# Side-chain replacements in a minibinder against FMN-dependent NADH-azoreductase

Target, an FMN-dependent NADH-azoreductase from Pseudomonadota: MDPQPAIRAAVALSNQLIAELKASDLLVIGAPMYNLNVPTDLKKWFDLVARALETFRYTDSWPQGLVEGVRAVVVSSRGGIHQGETTDAITPYLRAVLGLMGIHEVEFIYAEGLDNRPHGRDAGIASARAQIAQLAVPA

Starting binder, 68 residues: KKFEKPNGKKLKVQLVFVVDDNDDTESLIKLFYNRLKTLGIKPEDVTVVVYSKDPDTGEVVQDIFKLN

Predicted complex (target, then binder):
Amino acid sequence: MDPQPAIRAAVALSNQLIAELKASDLLVIGAPMYNLNVPTDLKKWFDLVARALETFRYTDSWPQGLVEGVRAVVVSSRGGIHQGETTDAITPYLRAVLGLMGIHEVEFIYAEGLDNRPHGRDAGIASARAQIAQLAVPA
Amino acid sequence: KKFEKPNGKKLKVQLVFVVDDNDDTESLIKLFYNRLKTLGIKPEDVTVVVYSKDPDTGEVVQDIFKLN
């Protein structure tokens, strides 16, 4: 099997996703917690957009992000309660990888306890709705 | 923190998410998008990158499109 067509397709897809990210003012990411981490396919999106000399560059010290003018909102649902706990690997990972690219205004909407009985789902969804209402303030 | 439309400029939005049968995250993203519409975001200014599972093969499918 010749891998070169697949490599060219992946580079083209990466270039397309990077261009769309750079053209955006607002990035909204769905990051449900599956097995204590982000879904594999969300990781694939980051692997395609986090590229040296496109979305960040190395320096003699900290990397410099190359994406400008983009703010992020992350929506993350969880069966349990993880916010603020060591079991939340998602929040620090997303802040780090978005920050690597220069996206430093990151807001999180958490919907947690959705598998907790008897009322965890209703409470978690109600909390997420309240977070949404407070996050974006119309003029 | 506010996500207000800049004066005289279009606010362009990209949504990136994964779809499955029980994903409450997708429902909340839809709710958040409905709130953004009240701020003047138009469907043509929204690009979606979505990952889903082909029901026949089980393979992950990536779709990229503008909202209508």
């Amino acid at each position: 099997m010749d891998p070169q067509p697949a490599i060219r397709a992946a580079v083209a897809l990466s270039n397309q996703l990077i261009a769309e990210l750079k053209a955006s003012d607002l990035l909204v990411i769905g990051a449900p917690m599956y097995n204590l981490n982000v879904p594999t396919d969300l990781k694939k999106w980051f692997d395609l957009v986090a590229r040296a000399l496109e979305t960040f560059r190395y320096t003699d010290s900290w990397p410099q992000g190359l994406v400008e003018g983009v703010r992020a909102v992350v929506v993350s649902s969880r069966g349990g309660i993880h916010q603020g706990e060591t079991t939340d690997a998602i929040t620090p990972y997303l802040r780090a990888v978005l920050g690597l690219m220069g996206i430093h205004e990151v807001e999180f909407i958490y919907a947690e306890g959705l598998d907790n009985r008897p009322h965890g789902r209703d409470a978690g969804i109600a909390s997420a709705r309240a977070q949404i209402a407070q996050l974006a303030v119309p003029a | 923190k506010k996500f207000e439309k800049p004066n005289g400029k279009k606010l362009k939005v990209q949504l990136v998410f994964v779809v499955d049968d029980n994903d409450d995250t997708e429902s909340l993203i839809k709710l958040f998008y409905n709130r953004l519409k009240t701020l003047g975001i138009k469907p043509e200014d929204v690009t979606v990158v979505v990952y889903s599972k082909d029901p026949d093969t089980g393979e992950v499918v990536q779709d990229i499109f503008k909202l209508n």

In the starting complex, the binder's first strand paired with target residues D25 to G30. Its helix lay across target V28, V73, V75 and I132, while its other strands reached target L13, L17, D41 and W45. All structures and outcomes here were computed; none was measured. Each variant was made from the working design, the best so far, and compared with it.

## Q62N and I64V

Binder Q62 and I64, on the third strand, rested against target L13 and L17, respectively. When both replacements were modeled, the complex was destabilized. The shorter side chains only grazed that target helix, suggesting that reach mattered at one or both positions.

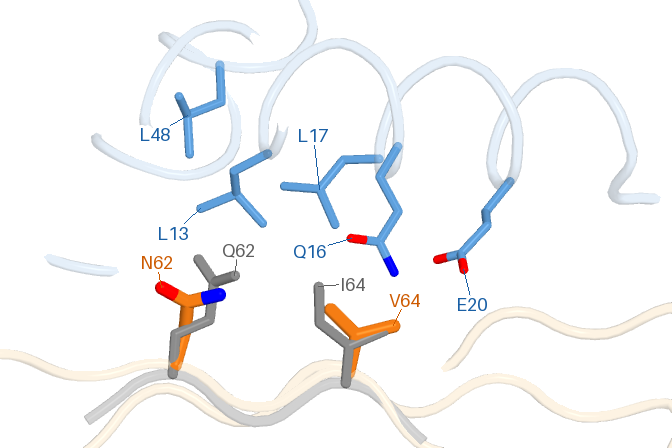
Q62N and I64V near target L13 and L17, with old side chains gray, new ones orange and target residues blue. Here and below, any dashes link polar atoms that lie close in one sampled model; the discussion ignores those that don't recur across predictions.

## F3V and Q62Y

Binder F3, in the N-terminal loop, touched target L26, L135 and A136, while Q62 met target L13. Judged against the working design, the pair diminished predicted binding. Y62 added target L48, but V3 traded the ring's contacts for target V137, plausibly the costlier change.

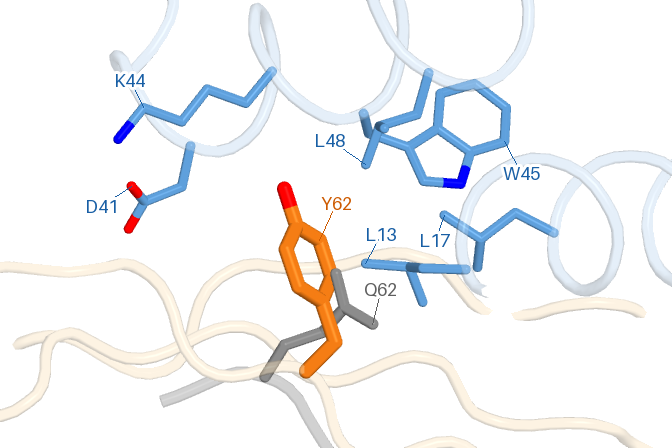
Q62Y beside target L13 and L48.

## K1N

Binder K1 formed a salt bridge with target E107. Per the model, K1N probably left recognition intact. N1 merely brushed target V137 and A139, so the bridge appeared dispensable. The replacement was not kept.

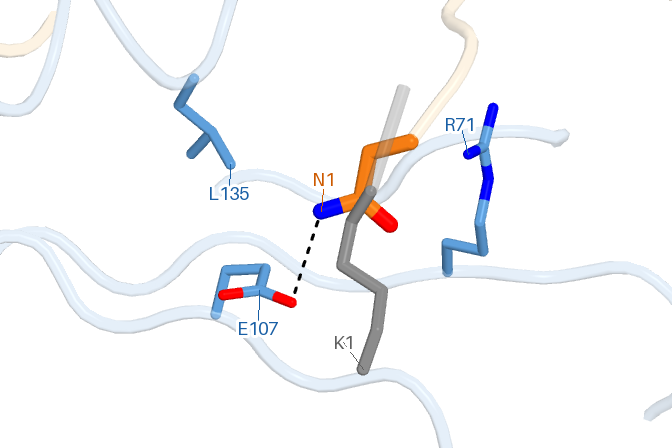
K1N with target R71, E107 and L135.

## K10Q and D20I

Binder loop residues K10 and D20 lightly touched target D25 and Y34, respectively. In this variant, predicted recognition was poorer. Q10 remained peripheral, I20 made a backbone hydrogen bond to target Y34, and binder T25 lost contact with target V75. An exposed isoleucine may have been unfavorable, though neither replacement was tested alone.

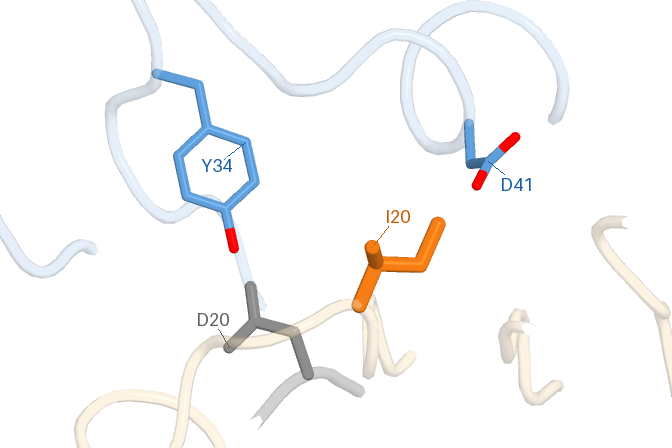
D20I near target Y34 and D41.

## K12H and L39K

Binder K12 paired through its backbone with target D25 and L26, while helix residue L39 touched target A136 and P138. The variant was predicted to bind about as tightly as the working design and was set aside. K39 met target V137, and H12 preserved the pairing, which needs no lysine side chain.

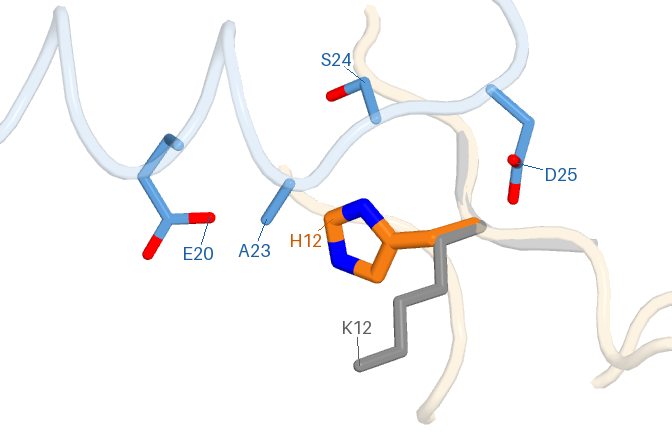
K12H beside target S24 and D25.

## D24T

Binder D24, early in the helix, touched target L114 and formed a salt bridge with R121. Put simply, the modeled D24T binder held on just as before. T24 hydrogen-bonded to target R121 and added I125, perhaps offsetting the lost charge pair. The working design kept D24.

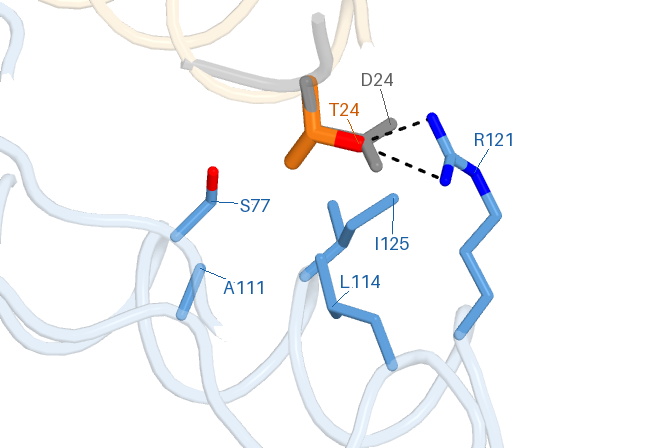
D24T among target L114, R121 and I125.

## D23V

Binder D23, just before the helix, skimmed target P32, Y34 and S77. When D23V was modeled, the complex was greatly destabilized. V23 had no steady partner, and binder T25 lost its hydrogen bond to the target S77 backbone. These small changes hardly explained the penalty; a β-branched residue may have strained the loop.

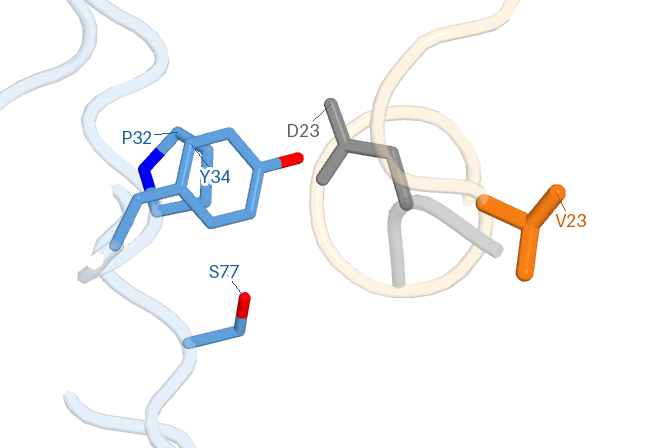
D23V near target P32, Y34 and S77.

## I29K and R35E

On the binder helix, I29 lay against target G30 and V75, and R35 against target I132 and A136. Relative to the working design, the pair sharply diminished predicted binding. The binder could not be placed reliably. Burying lysine against a nonpolar sheet was a likely cause, although R35E could have contributed.

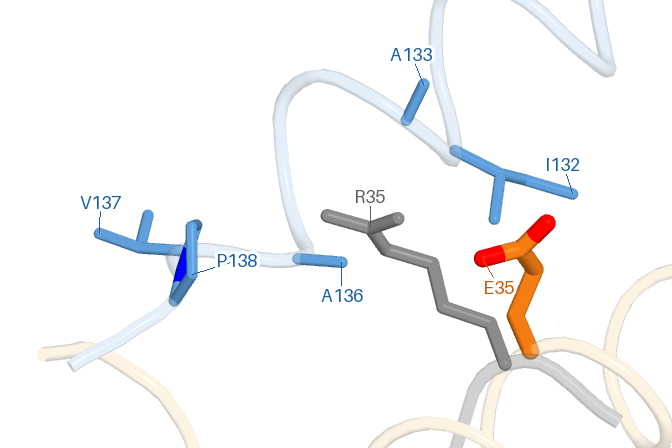
R35E with target I132 and A136.

## R35K and L39Y

Binder R35 hydrogen-bonded to the target A136 backbone, and L39 touched target A136 and P138. According to the model, these replacements probably preserved recognition. K35 bonded to the backbone of target I132, A133 and L135, while Y39 covered target V137 and P138. The exchange was apparently even, and neither was retained.

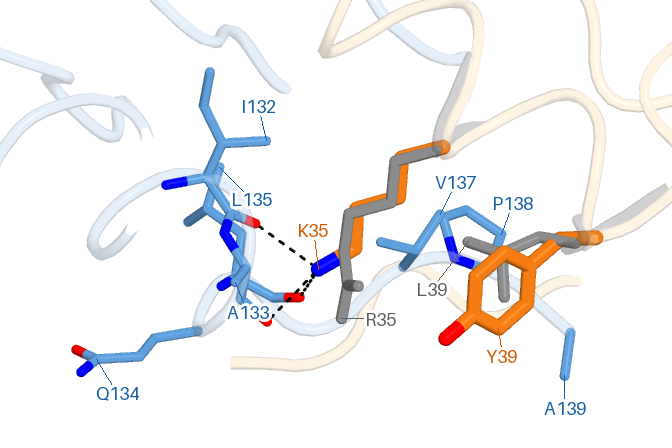
R35K and L39Y near target I132, V137 and P138.

## R35V

Besides its hydrogen bond, binder R35 leaned on target I132 and A136. In the R35V variant, predicted recognition improved, and it became the working design. V35 settled against target I132 and L135, while binder L28 gained target P32 and S77. A compact nonpolar group probably suited this aliphatic patch better than a long, charged one.

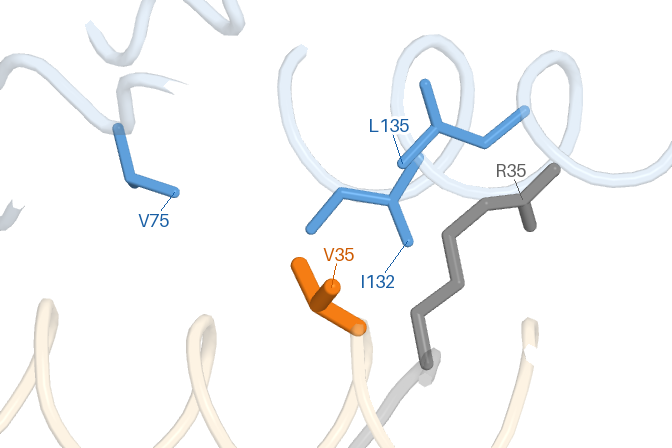
R35V near target I132 and L135, with the old binder laid onto the new pose.

## L28T

Binder L28 now contacted target P32, V75 and S77. The L28T variant was expected to bind about equally well and was not adopted. T28 scarcely reached the target, but binder F32 gained target G30 and V75, possibly compensating.

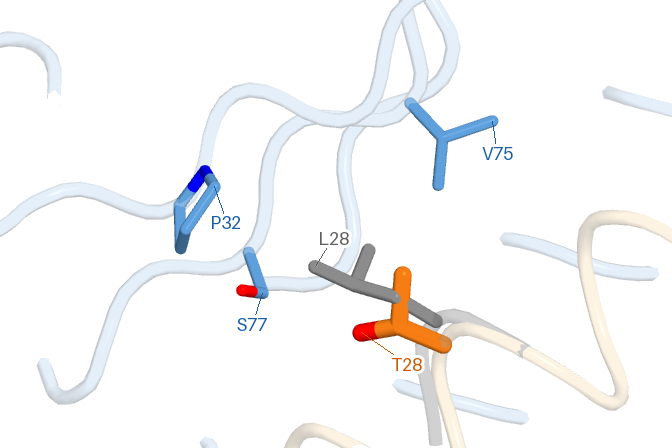
L28T facing target P32, V75 and S77.

## K12Y and V49A

Binder K12 began the strand pairing, and V49, on the second strand, touched target L17. In short, the pair made the modeled binder hold far less tightly. The pose shifted: Y12 turned to target E20 and S24, losing its pairing with D25 and L26, while A49 found no steady contact. Either the added bulk or the lost packing could have been responsible.

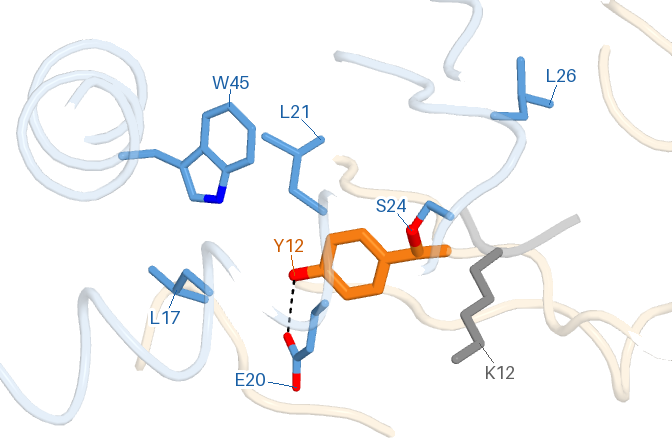
K12Y near target E20 and S24, with the old binder superimposed on the new pose.

## D23A

Binder D23 by now only brushed target R121. When D23A was modeled, the complex was unaffected, and D23 stayed. A23 was equally peripheral. This suggested that valine's shape, more than lost charge, caused the earlier penalty, although the working design had since changed.

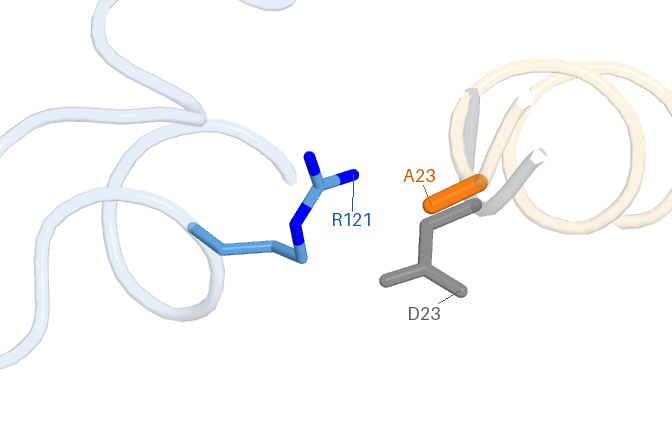
D23A beside target R121.

## K1N in the V35 background

Binder K1 now hovered near target R71 and the target's C-terminus, without its salt bridge. Against the working design, K1N improved predicted binding and was carried forward. N1 rested on target A136, binder K2 paired with the target L135 backbone, and binder F3 gained a backbone hydrogen bond to target R71. The smaller, neutral residue seemingly let the loop settle, a benefit absent in the starting background.

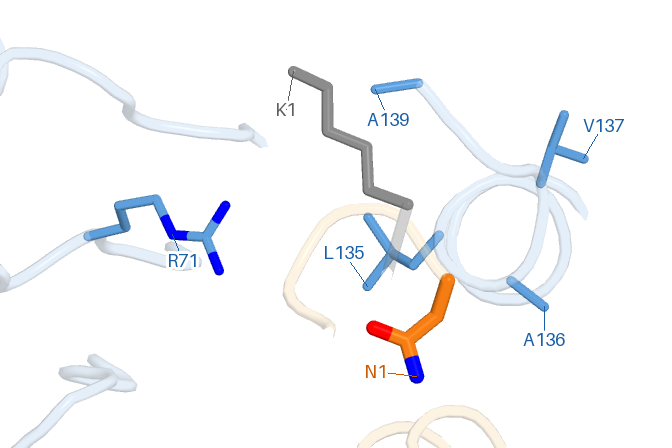
K1N near target R71, L135 and A136.

## V18W

Binder V18, on the first strand, fitted against target P39 and D41. Per the model, V18W probably impaired recognition severely. W18 kept only target D41, and binder D20 lost its packing against target Y34. The indole was presumably too large for the site.

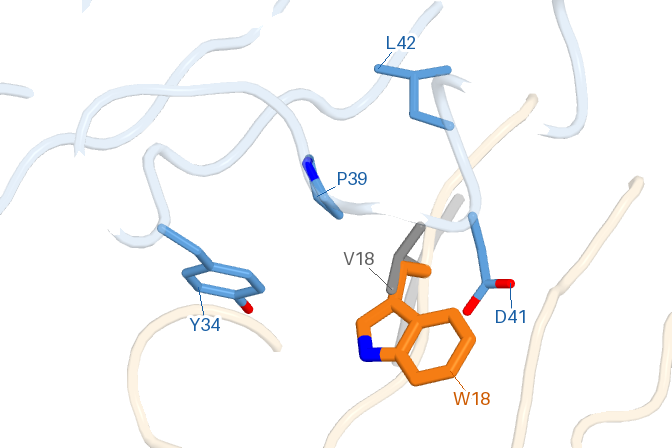
V18W among target Y34, P39 and D41.

## F3L

Binder F3 nestled among target L26, R71, V73, E107 and L135. In the F3L variant, computed recognition was poorer. L3 reached only target R71, and binder K2 lost its salt bridge to target E107. A broad aromatic ring appeared to anchor the loop better than a smaller aliphatic group.

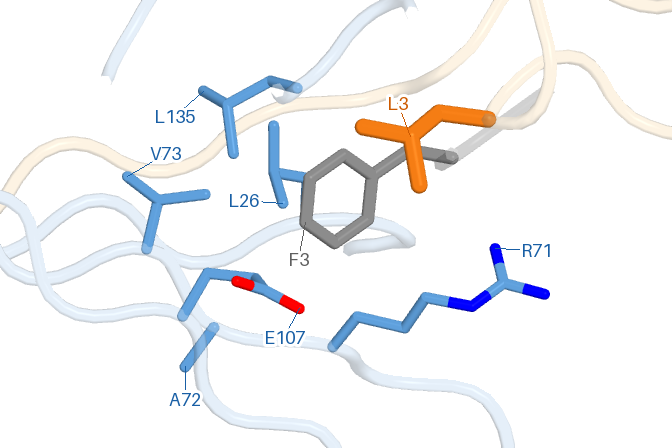
F3L with target L26, R71, V73 and E107.

## L15M and L39V

Binder L15, on the first strand, touched target V28, and L39 touched target L135. The variant was predicted to bind less tightly. M15 kept its partner, but V39 lost steady contact, and the binder's N-terminal loop shed hydrogen bonds. Valine may have been too short, since longer K39 and Y39 had been tolerated in other pairs.

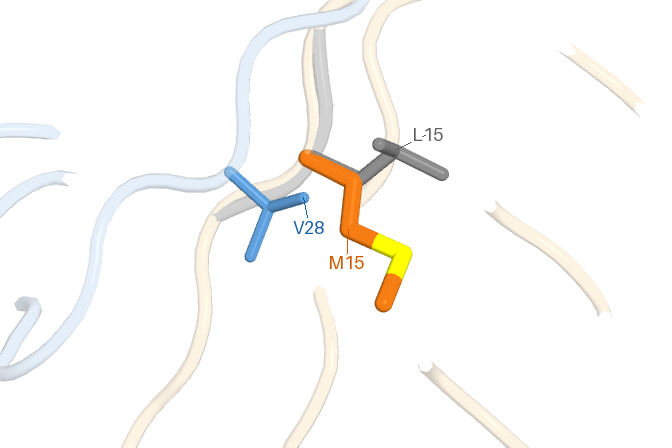
L15M against target V28.

## F32L and V60S

Binder F32 lay on target V28, and V60, on the third strand, abutted target D41. Put simply, the pair made the modeled binder stick more tightly, and both were kept. L32 fitted against target G30 and V75, while S60 hydrogen-bonded to target D41. Leucine may have seated the helix better, and a hydroxyl suits a carboxylate, but their contributions were not separated.

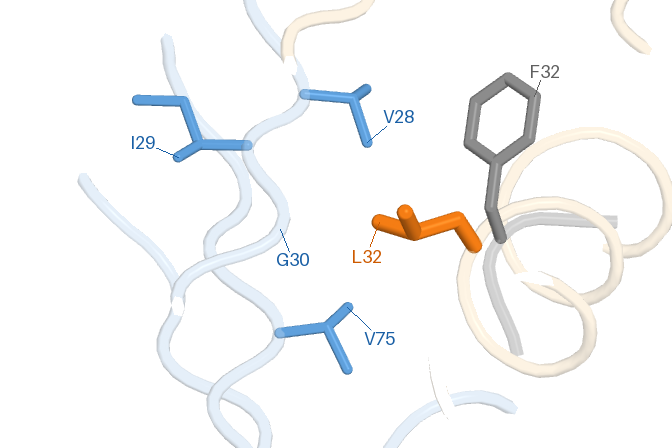
F32L near target V28, G30 and V75.

## The design with K1N, F32L, R35V and V60S

The best design overall ranked far above the start in predicted binding.

Final sequence: NKFEKPNGKKLKVQLVFVVDDNDDTESLIKLLYNVLKTLGIKPEDVTVVVYSKDPDTGESVQDIFKLN

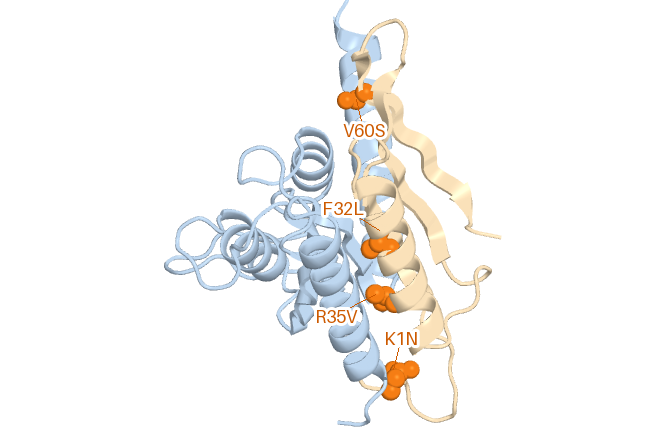
The final complex, with the target pale blue, the binder pale orange and side chains differing from the start as orange spheres.

## What the target wants from a binder

The predictions favored backbone pairing of binder positions 12 to 16 with target D25 to G30, flanked by nonpolar packing. On the binder, that meant an aromatic ring at 3, compact valines at 18 and 35, and leucines at 32 and 39. Binder V49, Q62 and I64 covered target L13 and L17. At the edges, the favored design had a hydroxyl at binder 60 for target D41 and, once V35 was present, asparagine at 1.

The models disfavored tryptophan at binder 18, valine at 23 and smaller side chains at 3. With less certainty, because these replacements came in pairs, they also argued against charge at 29, tyrosine at 12, isoleucine at 20 and shortening at 39, 49, 62 or 64.